# Nanobody design against a Novosphingobium PilZ domain-containing protein

A lone tryptophan marks the binding site on this PilZ domain-containing protein from Novosphingobium. It sits on a β-strand, in a surface that mixes small and hydrophobic residues with arginines and acids.

Target sequence: MTTKSPQDIYELAAQEDRSAIRQRISIPAGFRASGTKGFQTAVRDLSLSGFSATAISRIPPRTMCWLTLPEMEALPARVIWWEDGLVGCAFEQLLNPTVLETVLARWRSQGSAPGN

Starting nanobody: EVQLVESGGGLVQPGGSLRLSCAASGRTSDIKSMAWFRQAPGQEREFVAGIDLVYGSTLYADSVRGRFTNSRDNSKNTLYLQMNSLRAEDTAVYYCAAGRYPFLTYRVPTAQFDYWGQGTLVTVSS

Predicted starting complex, target first:
């Protein structure tokens, strides 16, 4: 089965300094590594290709995992790195751009997580 | 297999400029991100600047933002680092790195990168 790459959708994205326009985010989410019960955490960065989240215990690279954002189905991902209490993961399939935009708009426009 | 070769390092006075190049060869179609790291004597390697080859975005360490600029040629085989307004604290060996994943976060640890060059020395001294 052949799928279009996210590059085709975002080919027109200019080279931008993403770190210069980044904003702090803290999205409450469920995270589960394969073979574990999982835990509640906070997503610190989210993109079409992946995410980072708080994880105080090391999780080995290549571990399958799942991220459950508020009101969404669990998203399959794979651990790429763990450092300094953060886990970085790549989604198995890139996020739908409309979904990503909606999530970021909800959590950035509020300045903090809902319920603060 | 990917090979990375850095060039362009040298001796420059404070306030000067240098342009580093990183030529990539081999199975470059697997590369989804490239970055510059640097290492001063007795220090850990630190991220300097990087580019996401899937989405075209760049990241910069706070210490170099506004002074250093990443760019690449149209072939995506060569990464450049334009370094302006150089300071003594920029003295280090600069390493090019390449990885199989686009940037996942604003934090870019060495563990994300599978391929590394041998480095090019930049010395900022009067």
């Amino acid at each position: 089965m052949t799928t279009k790459s996210p590059q085709d959708i975002y080919e027109l994205a200019a080279q931008e300094d993403r770190s210069a326009i980044r904003q702090r985010i803290s999205i409450p989410a469920g995270f589960r590594a394969s073979g574990t019960k999982g835990f509640q955490t906070a997503v610190r960065d989210l993109s079409l290709s992946g995410f980072s989240a708080t994880a105080i215990s090391r999780i080995p690279p290549r571990t399958m995992c799942w991220l459950t954002l508020p009101e969404m189905e669990a998203l399959p991902a794979r651990v790429i790195w763990w450092e300094d209490g953060l886990v970085g993961c790549a989604f198995e399939q890139l996020l739908n751009p409309t979904v990503l935009e909606t999530v970021l708009a909800r959590w950035r426009s509020q300045g903090s997580a809902p319920g603060n | 297999e990917v090979q990375l070769v850095e060039s362009g390092g040298g001796l420059v006075q404070p306030g000067g400029s240098l342009r580093l190049s990183c030529a990539a060869s081999g199975r470059t179609s697997d590369i989804k991100s490239m970055a510059w790291f640097r290492q001063a004597p007795g220090q850990e390697r630190e991220f300097v600047a990087g580019i996401d080859l899937v989405y075209g975005s760049t990241l910069y360490a706070d210490s170099v933002r506004g002074r250093f600029t990443n760019s690449r040629d149209n072939s995506k085989n060569t990464l450049y680092l334009q370094m302006n307004s150089l300071r003594a604290e920029d003295t280090a060996v600069y390493y090019c790195a390449a990885g199989r994943y686009p940037f996942l976060t604003y934090r870019v640890p060495t563990a994300q990168f599978d391929y590394w060059g041998q480095g090019t020395l930049v010395t900022v001294s009067s």

That tryptophan is target W81. In the starting model, the nanobody's CDR3 lies against it and the neighbouring strands, while CDR2 reaches target L48 and the N-terminal region. Numbering runs sequentially along each chain, without an antibody scheme. All structures and binding changes are computed predictions, and none has been confirmed by measurement. Each round makes one or more swaps in the incumbent, the best nanobody so far, and is judged against it.

## The tryptophan and the CDR2 edge

Round 1 makes P109L in CDR3, where the proline rests against target W81. The swap is expected to hurt binding and is dropped. The leucine variant cannot be placed reliably, so contacts offer no explanation, though proline's rigid ring may help shape the loop.

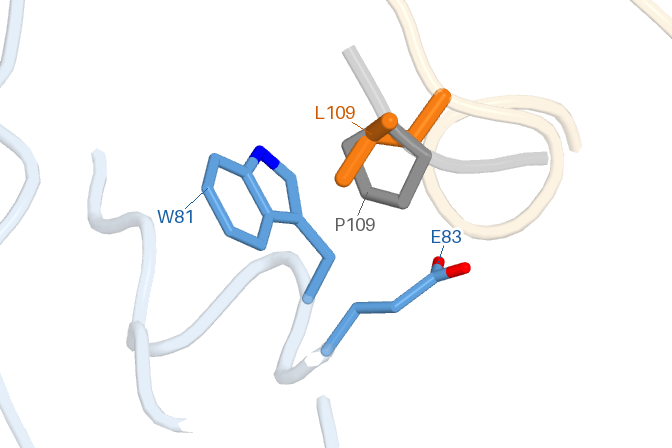
P109L is shown with target W81 and E83, with the old side chain gray, the new one orange and target residues blue. The close-ups each come from a single predicted structure, whose polar contacts are dashed; the text counts only contacts that most of the models share.

Round 2 tries Y55L in CDR2, replacing a tyrosine that lies against target Y10 and L48. This is predicted to improve binding, and the variant becomes the incumbent. Leucine keeps only the L48 contact, and nanobody R65 stops packing against target S19. A compact aliphatic group may fit beside L48 more easily than a large ring.

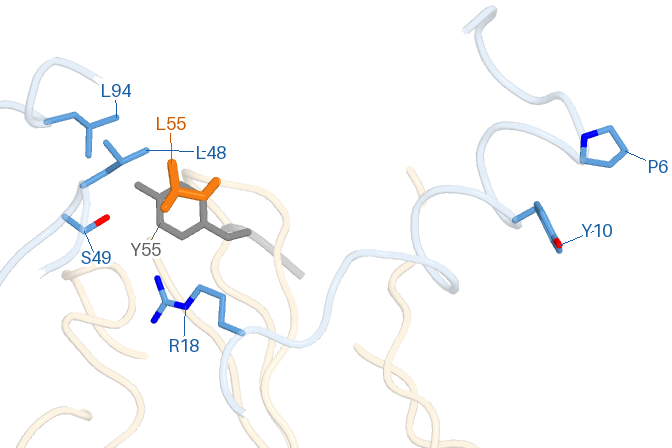
Y55L is shown with target Y10, L48 and L94.

In round 3, G56H adds a side chain where CDR2 grazes target Q15. Predicted binding is essentially unchanged, so glycine stays. Histidine only brushes target E16, which suggests that it finds little to engage here.

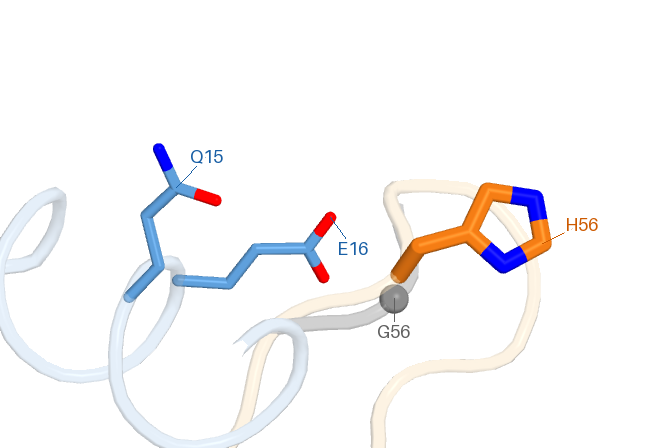
G56H appears beside target Q15 and E16.

## CDR3 across the strand face

Round 4 pairs two CDR3 swaps, R100L/F103I. The arginine sits near the like charge of target R62, and the phenylalanine lightly touches target R18, S47 and S49. The pair is expected to enhance affinity, and both are carried forward. L100 just reaches R62, while the I103 backbone hydrogen-bonds to R18. Relief of charge repulsion is a plausible cause, but the two contributions cannot be separated.

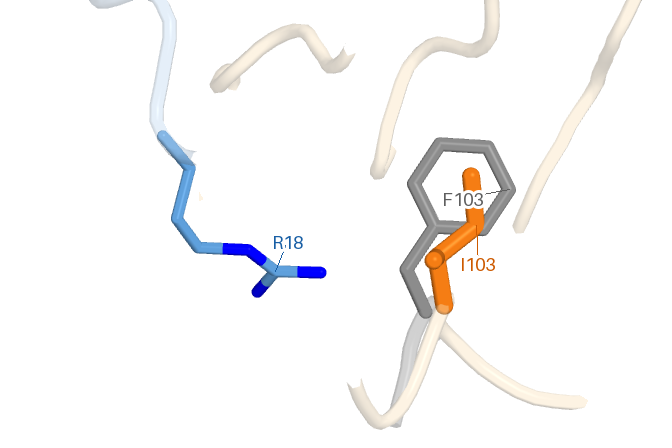
F103I is shown with target R18.

Round 5 makes A111S at a CDR3 alanine that skims target I80 and W81. No real change in affinity is expected, and alanine is retained. Serine hydrogen-bonds to target E83, and nanobody S57 and P109 gain contacts with target R18 and E83, respectively. The new bond may only repay the cost of taking polar groups out of water.

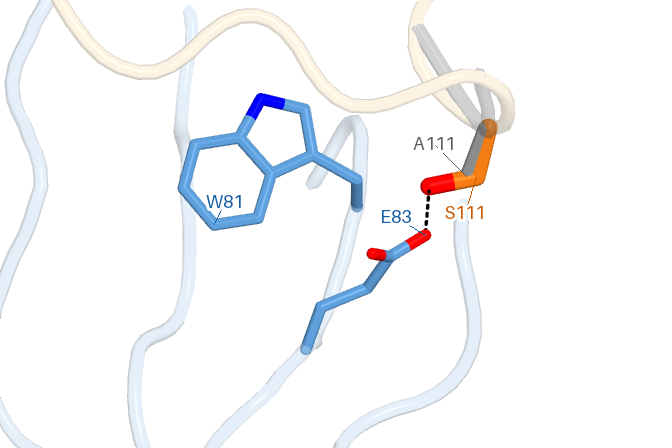
A111S appears with target W81 and E83.

Round 6 tests Y101M, replacing a CDR3 ring that covers target I80 and A90. The swap is predicted to impair binding severely and is discarded. Methionine holds only I80. Nanobody P102 also loses target S49, although nanobody Y106 picks up target D45. A flexible chain probably cannot supply the broad, rigid surface of the ring.

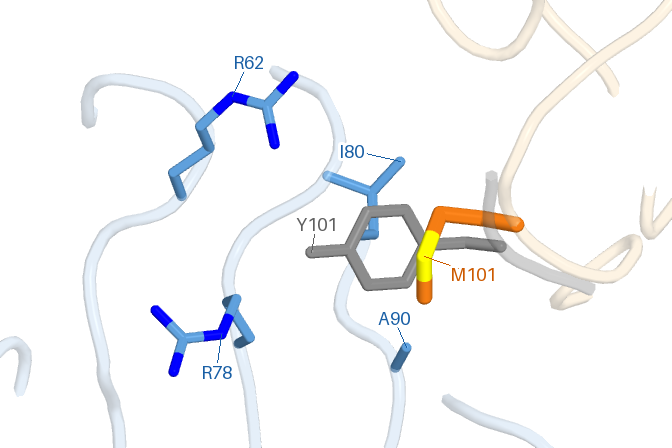
Y101M is shown among target R62, R78, I80 and A90.

Round 7 makes L104M. This CDR3 leucine nestles against target G50, I80, G88, C89 and A90, with its backbone hydrogen-bonded to target S47. Methionine is expected to help binding and joins the incumbent. It preserves those contacts and adds target S49. Nanobody Y101 now meets target R62, and nanobody Y106 gains packing and a backbone hydrogen bond with target D45. The longer, unbranched chain may settle better over this patch of mostly small residues, seating its neighbours as well.

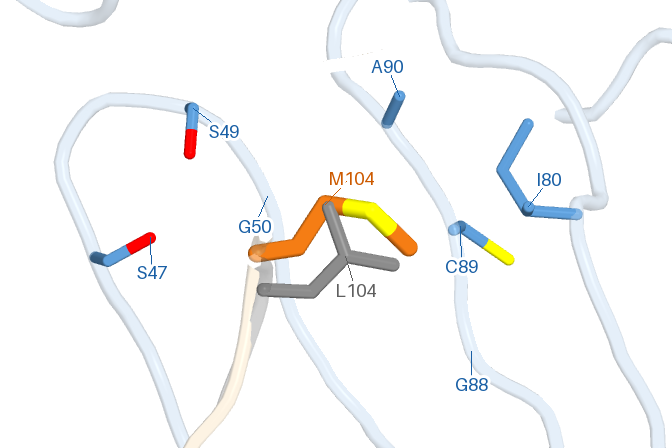
L104M is shown against target S47, S49, G50, I80, G88, C89 and A90.

In round 8, Y101F removes the hydroxyl from a ring that now contacts target R62, R78, I80 and A90. The predicted effect is neutral, and tyrosine remains. Phenylalanine keeps all these partners except A90. Set beside Y101M, this suggests that the aromatic ring matters more than either the hydroxyl or the A90 contact.

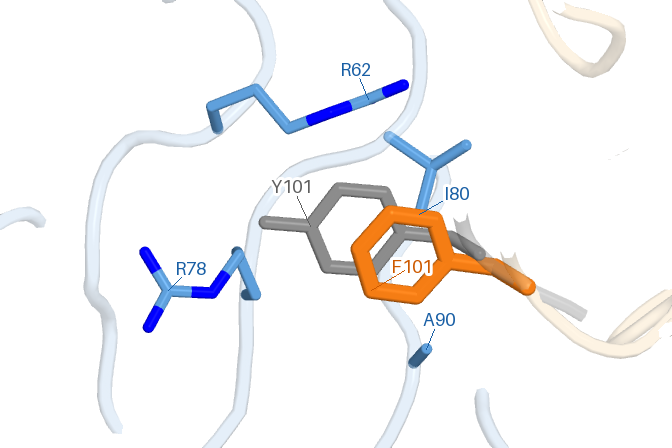
Y101F appears among target R62, R78, I80 and A90.

## The N-terminal segment and the serine patch

Round 9 tries T58V in CDR2. The threonine hydrogen-bonds to the backbone of target Q15 and E16, and its own backbone pairs with that of target R18. Binding is predicted to stay level, so the swap is not kept. Valine lies against target Q15 and D17 and makes main-chain hydrogen bonds with E16 and R18. Backbone pairing and new packing may make the hydroxyl dispensable.

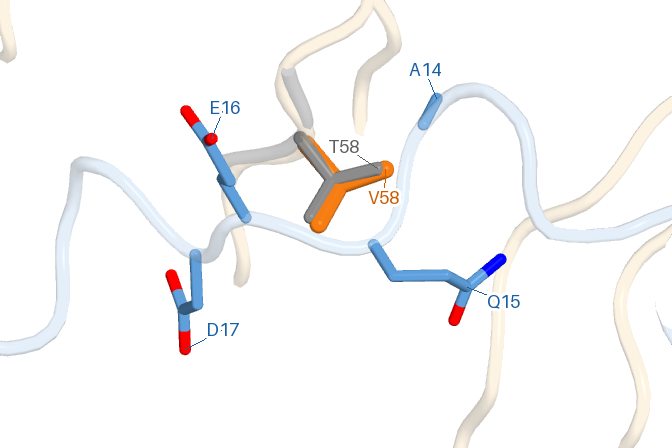
T58V is shown alongside target A14, Q15, E16 and D17.

Round 10 makes T105I in CDR3, where threonine fits against target strand residues D45, F51 and S52. This is expected to reduce affinity sharply, and threonine stays. The nanobody shifts, leaving isoleucine against target R18, S19 and S47. Nanobody M104 gains target W81 but loses its S47 bond and S49 contact, and nanobody Y101 leaves target R62. A larger, wholly nonpolar group probably fits poorly between the target's aspartate and serine.

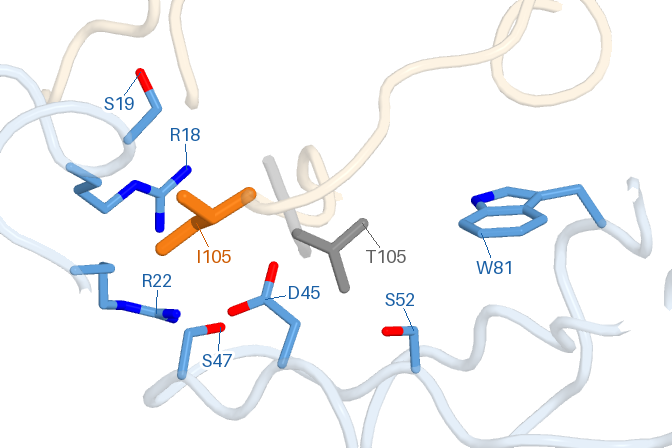
T105I is shown with target R18, S19, D45, S47 and S52.

In round 11, D52N neutralizes a CDR2 aspartate in marginal contact with target R18 and S49. The swap is predicted to improve binding and is adopted. Asparagine hydrogen-bonds to S49, and nanobody Q112 comes to rest on target W81. The amide is about the same size as the carboxylate, but it can donate a hydrogen bond and is probably less costly to bury.

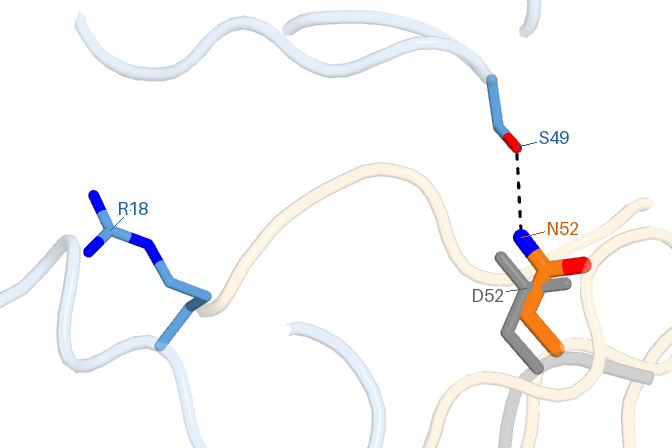
D52N appears beside target R18 and S49.

## The strand face and its flanking loops

Round 12 combines Y101R/M104L. The tyrosine contacts target R62, R78, I80 and A90 and now hydrogen-bonds to R78, while the methionine covers the patch around target G50 and G88. Together the swaps are expected to hurt binding badly, and neither is kept. In a shifted pose, R101 retains only I80, and L104 lacks the contact with target S49. Nanobody R107 also loses a salt bridge to target E83. Placing a positive charge near two target arginines probably adds to the cost of undoing round 7.

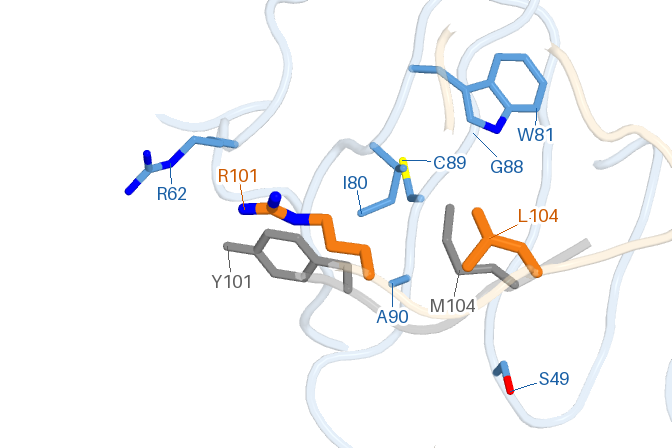
Y101R/M104L is shown with target S49, R62, I80, G88 and A90.

Round 13 makes N52T/I103V. The asparagine hydrogen-bonds to target S49, which the isoleucine only brushes. The pair is predicted to impair binding greatly, so the incumbent stands. Nanobody T52 finds no stable partner, and the pose moves, bringing V103 onto target S49, I80 and A90. Nanobody V54, L55 and Y101 lose target L94, L48 and R62, respectively. Losing the amide may loosen CDR2, but either swap could drive the rearrangement.

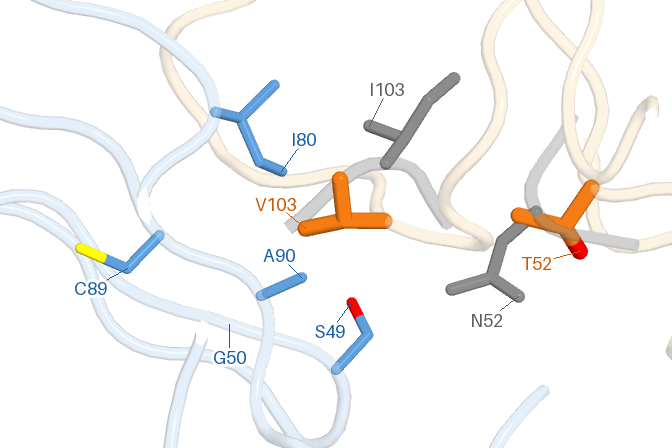
N52T/I103V appears with target S49, G50, I80, C89 and A90.

Round 14 tests Y106F in CDR3, where tyrosine leans on target I21 and D45 and hydrogen-bonds to D45 through its backbone. Expected affinity is about the same, and the swap is set aside. Phenylalanine gives up I21 but keeps both interactions with D45, so the hydroxyl seems to contribute little.

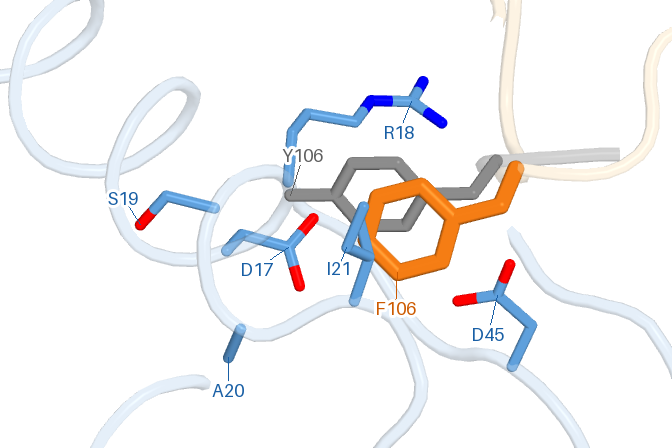
Y106F is shown with target D45 and the stretch from D17 to I21.

Round 15 restores two starting residues with L100R/M104L. The leucine grazes target R62, and the methionine occupies the patch around target G50 and G88. The combination is expected to reduce affinity and is dropped. R100 again sits near the like charge of R62, and the pose shifts. Nanobody Y101 loses R62, and nanobody T105 loses target F51 and S52, although CDR2 gains contacts with target Q15 and D17.

Repulsion and a poorer fit at position 104 may both contribute. Here L104 keeps all of methionine's partners, including target S49, so that contact alone is unlikely to explain round 7.

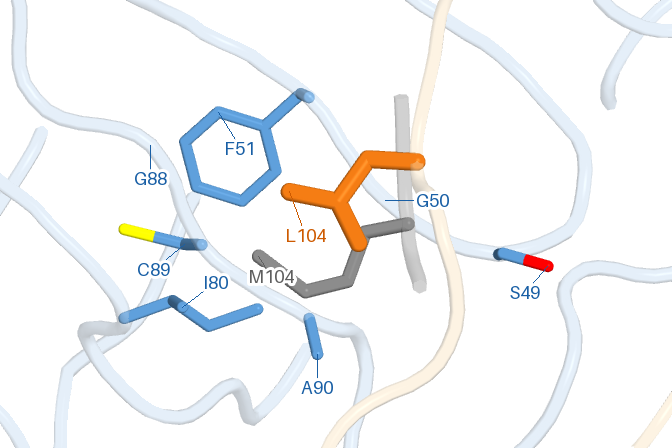
M104L is shown against target S49, G50, I80, G88, C89 and A90.

In round 16, N52R replaces the CDR2 amide that hydrogen-bonds to target S49. The swap is predicted to impair binding, and asparagine stays. Arginine makes only glancing contact with target S47 and S49, and nanobody V54 comes away from target L94. Its long, charged side chain probably cannot reproduce the geometry of the short amide.

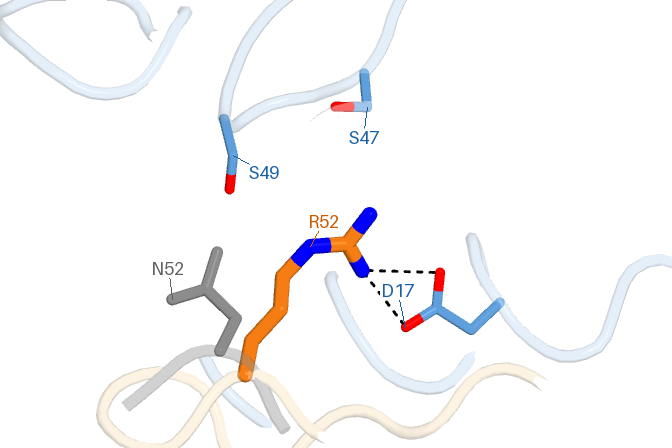
N52R appears near target D17, S47 and S49.

Round 17 makes Y106W, enlarging the ring that lies against target I21 and D45. Predicted binding holds steady, and tyrosine is retained. Tryptophan trades I21 for target R18 and R22 while preserving the packing and backbone bond with D45. All three aromatic residues share those D45 interactions, which may explain why they fare alike.

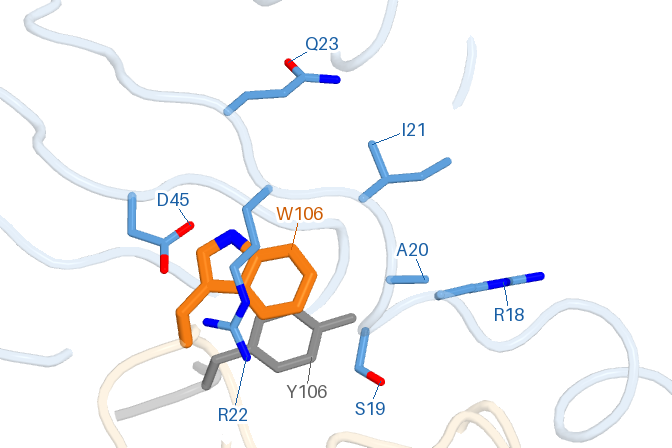
Y106W is shown with target R18, I21, R22 and D45.

Round 18 changes two threonines with T58G/T105Y. The first now only skims target Q15, while the second sits against target D45, F51 and S52. The pair is expected to hurt binding heavily and is discarded. G58 pairs with the backbone of target Q15 and D17. Y105 contacts target D17, I21 and S47, hydrogen-bonding to D17 and, through its backbone, to D45.

As in round 10, the pose shifts, nanobody Y101 loses target R62, and nanobody M104 loses its hold on target S47 and S49. The resemblance points to excess bulk at position 105, though added flexibility from glycine cannot be excluded.

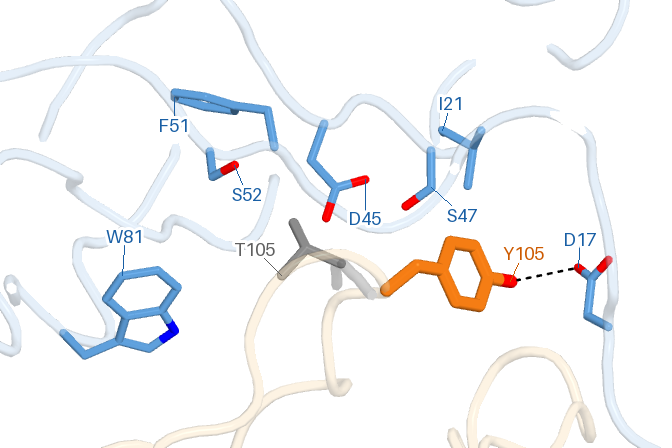
T105Y is shown among target D17, I21, D45, S47, F51 and S52.

## The whole interface

The best design is the incumbent from round 11, carrying D52N/Y55L/R100L/F103I/L104M. It is predicted to bind far better than the starting nanobody, and its interface is modelled with confidence.

Final sequence: EVQLVESGGGLVQPGGSLRLSCAASGRTSDIKSMAWFRQAPGQEREFVAGINLVLGSTLYADSVRGRFTNSRDNSKNTLYLQMNSLRAEDTAVYYCAAGLYPIMTYRVPTAQFDYWGQGTLVTVSS

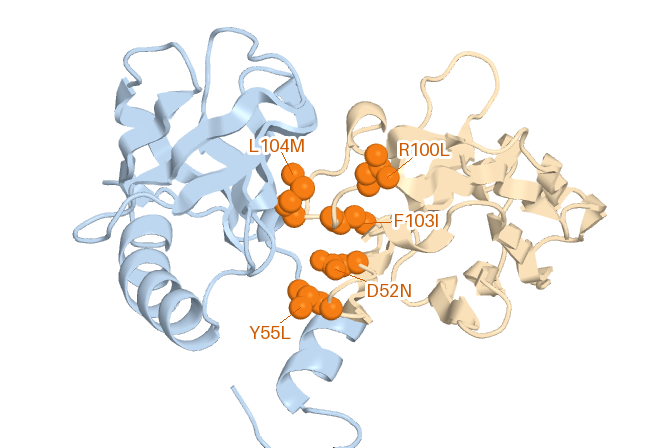
The final complex is shown with the target pale blue, the nanobody pale orange and the side chains that differ from the start as orange spheres.

The predictions favor an interface carried by CDR3 on the target's strands. Nanobody position 101 calls for an aromatic ring, tyrosine or phenylalanine, against target R62, R78 and I80. Position 104 does better with methionine than leucine over target G50, G88, C89 and A90. Position 105 suits a small, polar threonine beside target D45 and S52. Around target W81, the models favor keeping nanobody P109. Nanobody R107 and Q112 also contact that ring, and R107 forms salt bridges with target E83 and D84, though neither position is tested by a swap.

In CDR2, the predictions favor a short neutral amide at position 52 to bond with target S49, and leucine at 55 against target L48. An uncharged residue at CDR3 position 100 looks preferable near target R62, although that evidence, like the evidence for I103, comes only from paired swaps. Nanobody positions 56, 58, 106 and 111 tolerate the single swaps tried without predicted gain.

The changes to avoid, on these predictions, are positive charge at nanobody positions 100 and 101, loss of the ring at 101, aspartate or arginine at 52, and larger side chains at 105. New contacts at the margins are not expected to compensate when CDR3 moves from its seat on the strands.